The binder covers a largely helical surface of a FrmR-family DNA-binding transcriptional regulator from Syntrophomonadaceae, where exposed hydrophobic side chains lie among charged ones. Every structure here is computed, and the effects on binding, however plausible, are predictions rather than measurements.

The target sequence is MDEVRQRLLTRLRKIEGQVRGVQRMVEAGDDCGEILNQIAAIKSALSSVGLLIFENHAYECICRAIEEENKEAGLKEVVKVLEKLMRHEIYVIKEEI

The starting binder, an 89-residue minibinder, is DSVKKKFKKLLKFLDKYEKKFAGNKALTVVIEAMKAIVKKLEEIGSKEAFRLAMRLFRRLIRKFKDKGEEFREFFKALEEFMEELEEEE

Computed backbone of the complex, before any changes:
């Protein structure tokens, strides 16, 4: 429980640092291509966080559904969160060339 | 394409075992949840969606494989099937 939250916070702090790095690059007038590369890295990192959140939520909902015999509500929650991910494309990770 | 084909195979596997263990209400709940997740991840059809399904199902295997004999039988079969899917192409 707290371990998952700690992993999420650790990743989010790293992303925060990456965003601050882009701020400095913009202020310094760094190359546009380099800035866009950093933006792509930030997008990928955010997508991974979104998928980790979904993965853990789906796991918990399934466990609860079995233990509490409330399968319909738990199933509905999992589907709703997954549909949210699909709508916003948070799960998208840059494919290797 | 290839990933969507793997999802379709996984869905058929889950359908088979849902029927086989229809008398086990707790196991049926797990299988129904897994099927719902697979159907949605298939719509995405990406390699990342497939890896997410594999990670999630491995966590479920570790959590529930010793809950009972039918759980053990289903999750052992699932683990072996997943290894075959991951080795394809």
């Amino acid at each position: 429980m707290d371990e998952v939250r700690q992993r999420l916070l650790t990743r989010l702090r790293k992303i925060e640092g990456q965003v601050r790095g882009v701020q400095r690059m913009v202020e310094a007038g760094d190359d546009c291509g380099e800035i866009l590369n950093q933006i792509a890295a930030i997008k990928s990192a955010l997508s991974s966080v979104g998928l980790l959140i979904f993965e853990n939520h789906a796991y918990e909902c399934i466990c609860r559904a079995i233990e509490e015999e409330n399968k319909e509500a738990g199933l509905k929650e999992v589907v709703k969160v997954l549909e949210k991910l699909m709508r916003h494309e948070i799960y998208v990770i840059k494919e290797e060339i | 394409d290839s990933v969507k084909k793997k999802f379709k195979k996984l869905l058929k596997f889950l359908d088979k075992y849902e029927k086989k263990f229809a008398g086990n209400k707790a196991l049926t709940v797990v299988i129904e949840a897994m099927k719902a997740i697979v159907k949605k991840l298939e719509e995405i059809g990406s390699k990342e969606a497939f890896r997410l399904a594999m990670r999630l199902f491995r966590r479920l295997i570790r959590k529930f494989k010793d809950k009972g004999e039918e759980f053990r039988e289903f999750f052992k079969a699932l683990e072996e099937f997943m290894e075959e899917l991951e080795e394809e192409e």

Binder helix 2 runs across target I62, A65, I66, V78, L82 and M86, with a salt bridge from binder E32 to target K71. Helix 3 covers the target from L51 to I66, and its R55 and R59 both pair with target E55. All mutations are in the binder, and each mutant is made from and compared with the template, the best design so far.

For the E48L mutant, binding probably persists unchanged. Glutamate and leucine alike only graze target L51 from helix 3, so the added hydrophobicity seems to find little use. The starting design stays the template.

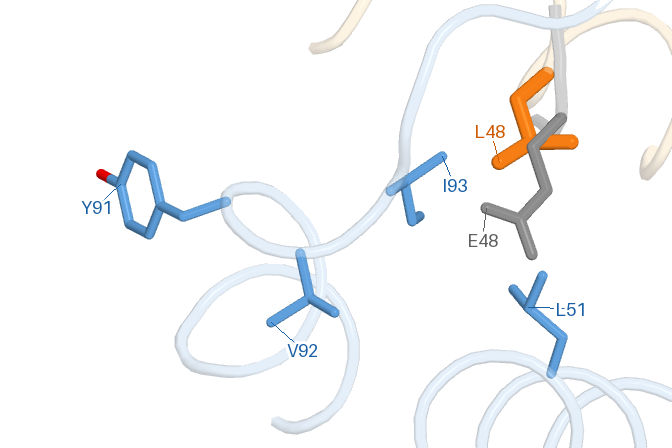
E48L near target L51 and I93, with the old side chain gray, the new one orange and target residues blue. In every panel, a dashed line is a polar contact in that particular model; some don't hold up in repeat predictions, and the text doesn't count them.

The predicted change in binding for S46K/R55S/F64S is a large decrease. Binder S46, in a loop, has no steady target contact, but R55 pairs with target E55 and F64 rests against target C63 and I66. The mutant cannot be placed reliably. Shortening both contact residues may be responsible, though their effects cannot be separated.

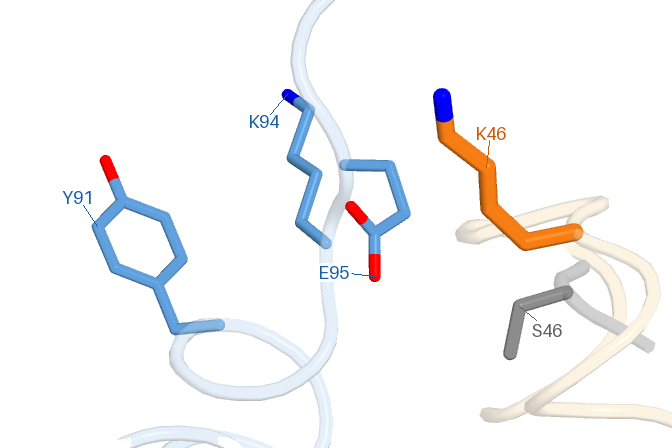
S46K with target Y91, K94 and E95.

R59Y is probably a much better binder. The helix 3 arginine gives up a salt bridge to target E55 and a hydrogen bond to target N56, and the tyrosine lies against target E55 and Y59. The pose shifts: binder A26 and V29 reach target I66 and binder L41 meets target M86, while binder V30 and L52 lose contacts. A broad ring may seat the helices better than a flexible charged chain. This mutant becomes the template.

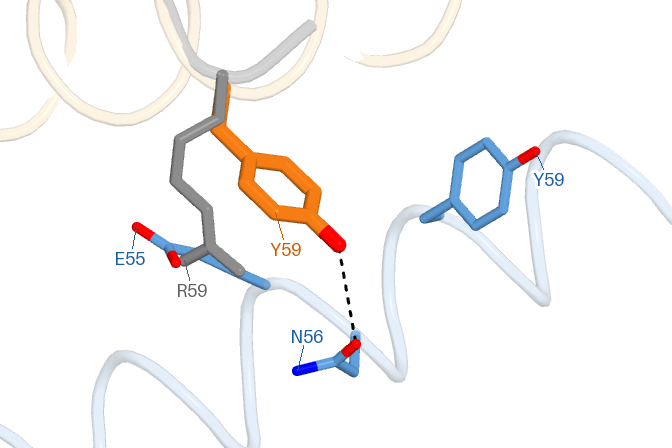
R59Y with target E55, N56 and Y59, the old binder laid onto the new pose.

With A33R, binding probably deteriorates sharply. The helix 2 alanine sits against target I62, and with arginine no dependable pose emerges. A likely reason is that the charge is poorly suited to this hydrophobic spot, close to the positive target K71.

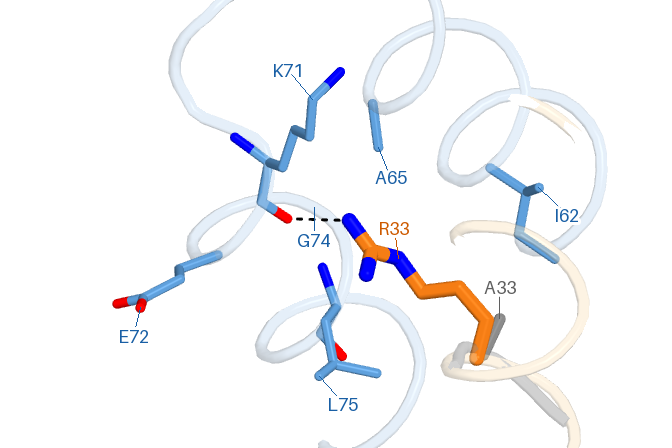
A33R with target I62, A65, K71 and L75.

The expected effect of V30F on binding is essentially none. The valine in helix 2 brushes target I62 and I66, and the larger ring brushes only I62. Gains and losses elsewhere appear to cancel.

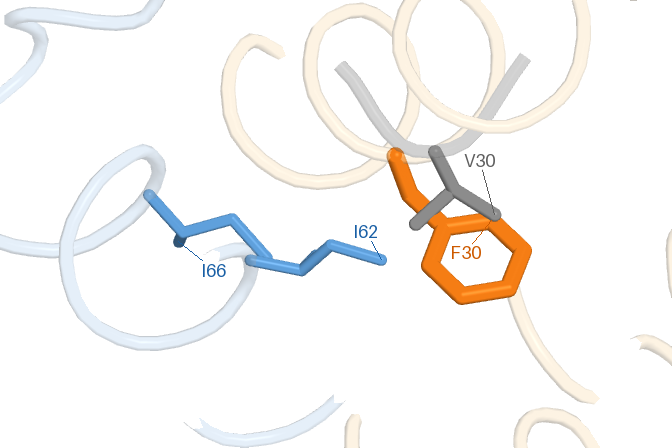
V30F with target I62 and I66.

I44V is likewise probably neutral. The shorter helix 2 side chain loosens its contact with target M86, while binder L52 gains one with target L85. The template is unchanged.

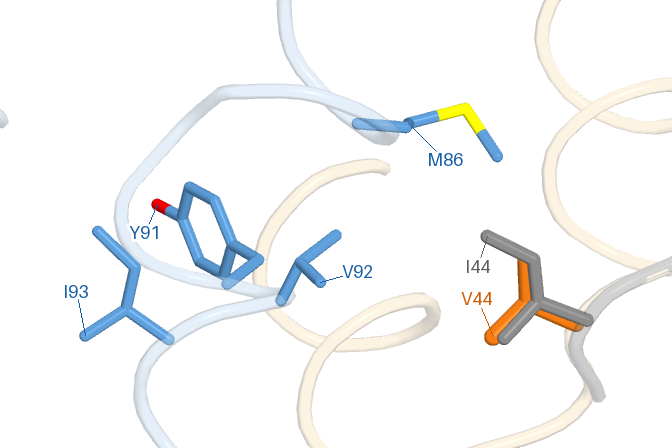
I44V with target M86, Y91 and I93.

For Y59L, binding probably weakens. Leucine still touches target E55 but no longer target Y59, and binder R55 loses its salt bridge to target E55. Hydrophobicity alone seems not to replace the ring.

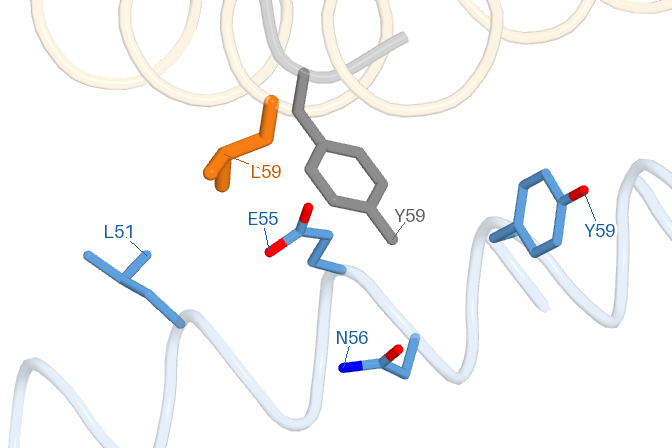
Y59L with target E55, N56 and Y59.

The computed change for A33G/I44V/R55S is a large drop in binding. Glycine loses the alanine's contact with target I62, valine only skims target M86, and serine trades the salt bridge to target E55 for a hydrogen bond. Binder I37 also leaves target L82. Since I44V alone is neutral, suspicion falls on the other mutations or the combination; glycine also tends to destabilize helices.

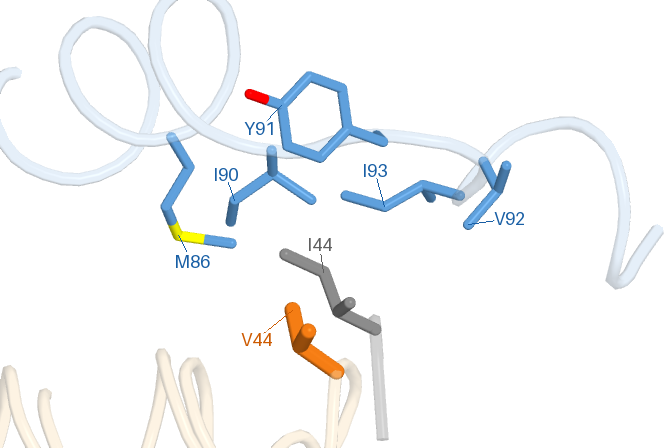
I44V with target M86, I90 and I93.

V29M is probably a far worse binder. The helix 2 valine nestles among target A65, I66 and K71, whereas the methionine mutant has no convincing pose. The site may lack room for a longer side chain.

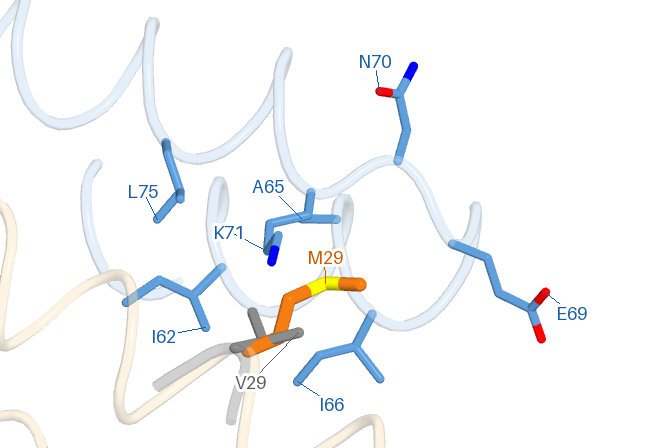
V29M with target A65, I66 and K71.

In the L52F mutant, binding probably declines. The helix 3 leucine lightly touches target L51, L82 and L85; phenylalanine presses against all of them and adds target F54 and I93. However, binder Y59 loses contact with target Y59. Filling one site may disturb a more valuable one, so more contact need not help.

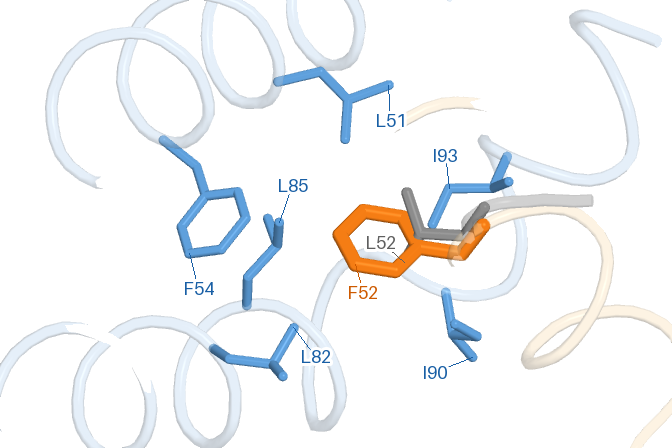
L52F with target L51, F54, L82, L85 and I93.

The predicted change in binding for Y59F is negligible. Phenylalanine keeps the contacts with target E55 and Y59, suggesting that in this template the ring matters more than the hydroxyl. Tyrosine is retained.

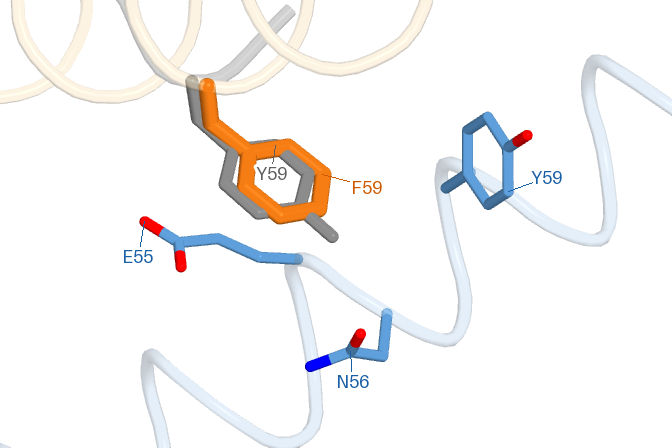
Y59F with target E55, N56 and Y59.

E32Q/A33W/L52M probably binds about as well as the template. Tryptophan extends beyond target I62 to C61, A65, G74, L75 and V78, and hydrogen-bonds to the backbone of target K71. Methionine settles against target L51, L82, L85 and M86. Against this, glutamine forfeits the salt bridge to target K71, binder I37 leaves target V78 and L82, and binder R55 comes near the like-charged target R11. The trade is not carried forward, but it suggests that size alone does not explain A33R.

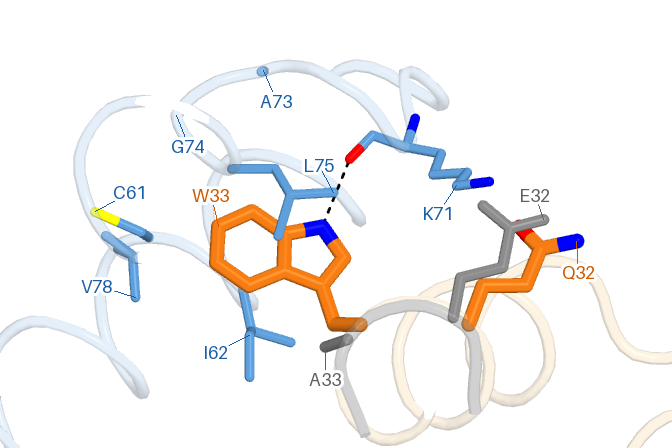
A33W and E32Q with target I62, K71, L75 and V78.

For L10M/F64L/E80K, binding probably deteriorates. Binder positions 10 and 80, in helices 1 and 4, have no steady target contact before or after. At position 64, leucine keeps target Y59 but loses the phenylalanine's reach to target I62 and C63. That is the most visible explanation, although the distant mutations could affect the binder's fold.

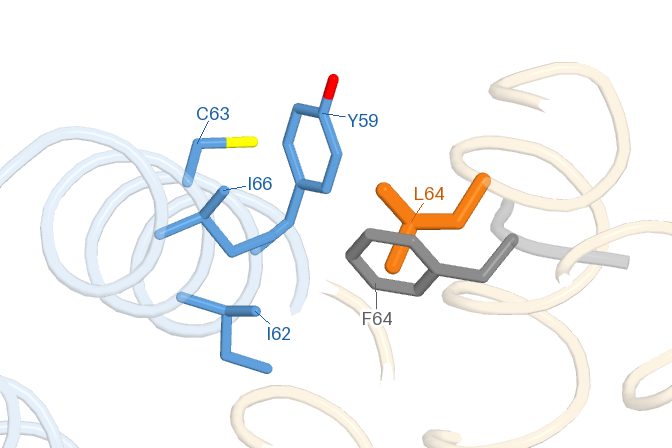
F64L with target Y59, I62, C63 and I66.

The modelled effect of E32M/I44V/L52K is a decrease in binding. Methionine exchanges the salt bridge to target K71 for contact with target L75, and valine touches target M86 and I90. Lysine pairs with target E89, but brings a charge to where leucine bordered target L82 and L85. The new ion pair apparently does not repay the combined costs.

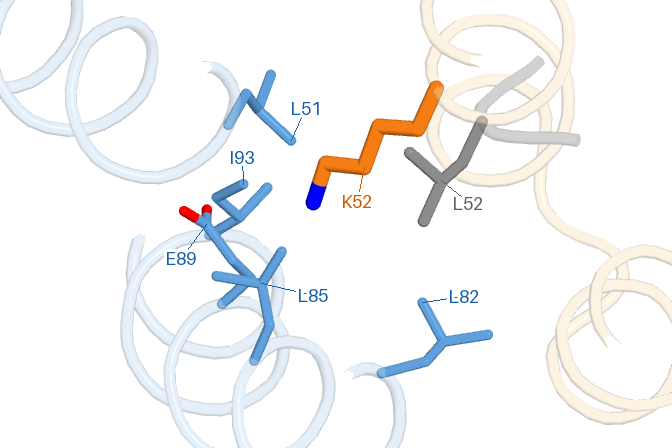
L52K with target L51, L82, L85 and E89.

Y59H is probably a worse binder. Histidine stays against target E55 and hydrogen-bonds to its backbone, but loses target Y59. Its smaller, more polar ring seems an incomplete substitute.

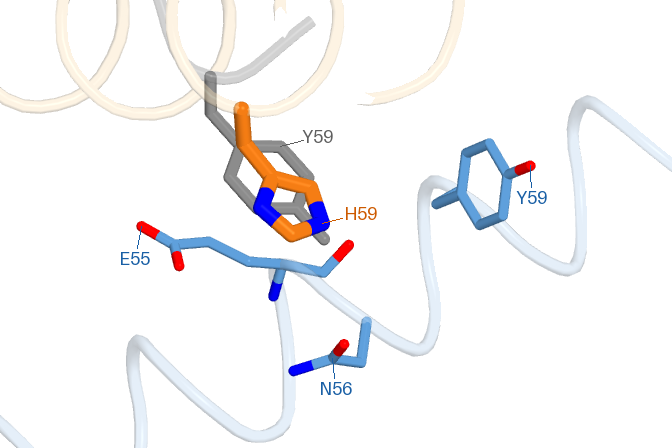
Y59H with target E55, N56 and Y59.

With Y59Q, binding probably falls steeply, and the complex cannot be modelled with confidence. Glutamine can form hydrogen bonds, but presumably lacks the broad face that tyrosine lays against target E55 and Y59.

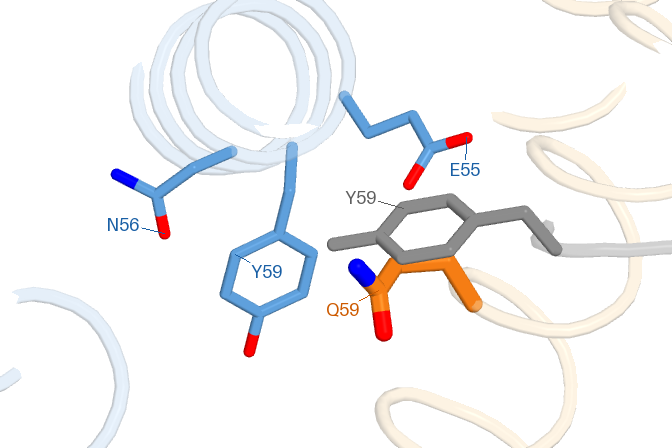
Y59Q with target E55, N56 and Y59.

The predicted change for Y59K is also a large loss of binding. Lysine forms a salt bridge with target E55 and touches target Y59, much like the original arginine. The pose shifts, binder A26 and V29 leave target I66, and binder K40 loses its salt bridge to target E83. This supports the idea that the ring helps position the whole interface.

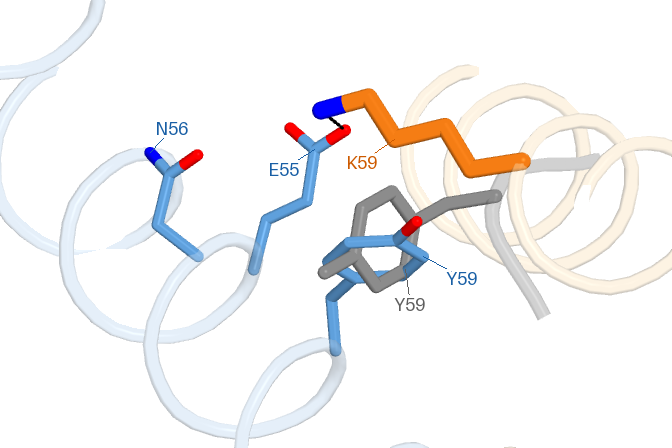
Y59K with target E55, N56 and Y59, the old binder laid onto the new pose.

K25R/R55S/L56T is probably a better binder. In helix 2, where lysine has no steady target contact, arginine hydrogen-bonds to the backbone of target I66 and E68. In helix 3, serine replaces the salt bridge to target E55 with a hydrogen bond, and threonine keeps the leucine's contact with target F54 while adding a backbone hydrogen bond to E55. Binder L52 now sits firmly against target L82 and L85, and binder Y59 meets target N56. Smaller side chains may let helix 3 approach more closely, but no single mutation can be credited, and R55S also appears in mutants predicted to be much worse. This mutant becomes the template.

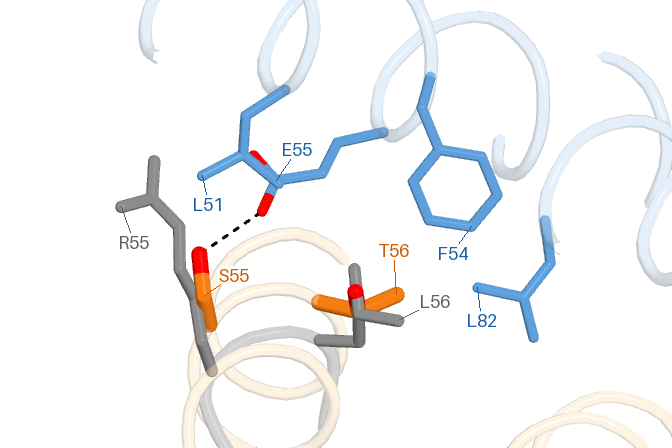
L56T and R55S with target L51, F54, E55 and L82.

For E32I/Y59F/K63I, binding probably deteriorates greatly, and no trustworthy pose is found. The mutations remove the glutamate that pairs with target K71, alter the tyrosine that now hydrogen-bonds to target N56, and shorten the helix 3 lysine lying along target Y59. Y59F is neutral on the previous template, but its share here is unknown.

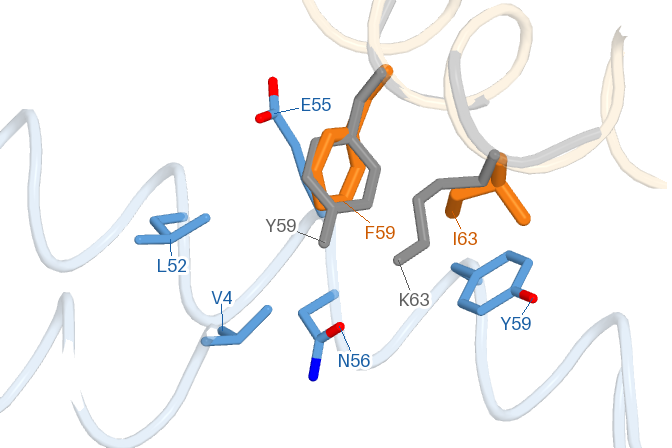
Y59F and K63I with target E55, N56 and Y59, the mutant laid onto the earlier design's pose.

The best design overall carries K25R/R55S/L56T/R59Y. Its interface is modelled with confidence, and it is predicted to bind far better than the starting design.

Its sequence is DSVKKKFKKLLKFLDKYEKKFAGNRALTVVIEAMKAIVKKLEEIGSKEAFRLAMSTFRYLIRKFKDKGEEFREFFKALEEFMEELEEEE

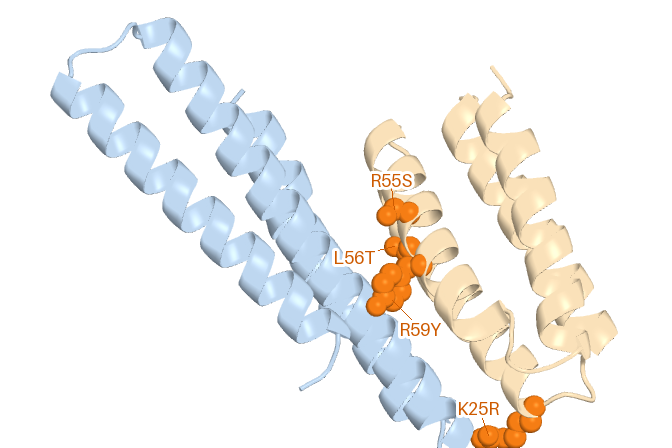
The final complex, with the target pale blue, the binder pale orange and side chains that differ from the start as orange spheres.

The predictions favor, most clearly, tyrosine or phenylalanine at binder position 59, against target E55 and Y59. Leucine and histidine fall short there, and glutamine, lysine and arginine much more so. Nearby, binder L60 and F64 cover the hydrophobic patch around target I62, and the phenylalanine seems worth keeping. Compact binder V29 and A33 suit the surface formed by target I62, A65 and I66, although tryptophan at 33 is tolerated in one combination. Binder I37, L41, I44 and L52 supply aliphatic contact along target V78, L82, L85 and M86.

Around this core, the favored design has salt bridges from binder E32 to target K71 and from binder K40 to target E83. Arginine at 25 reaches the target backbone, and small polar residues at 55 and 56 meet target E55, a set supported only as a group. The predictions argue against methionine at 29, arginine at 33 and phenylalanine at 52, and show no benefit from phenylalanine at 30 or leucine at 48. On this target, an added contact or salt bridge appears useful only if the rest of the interface stays well seated.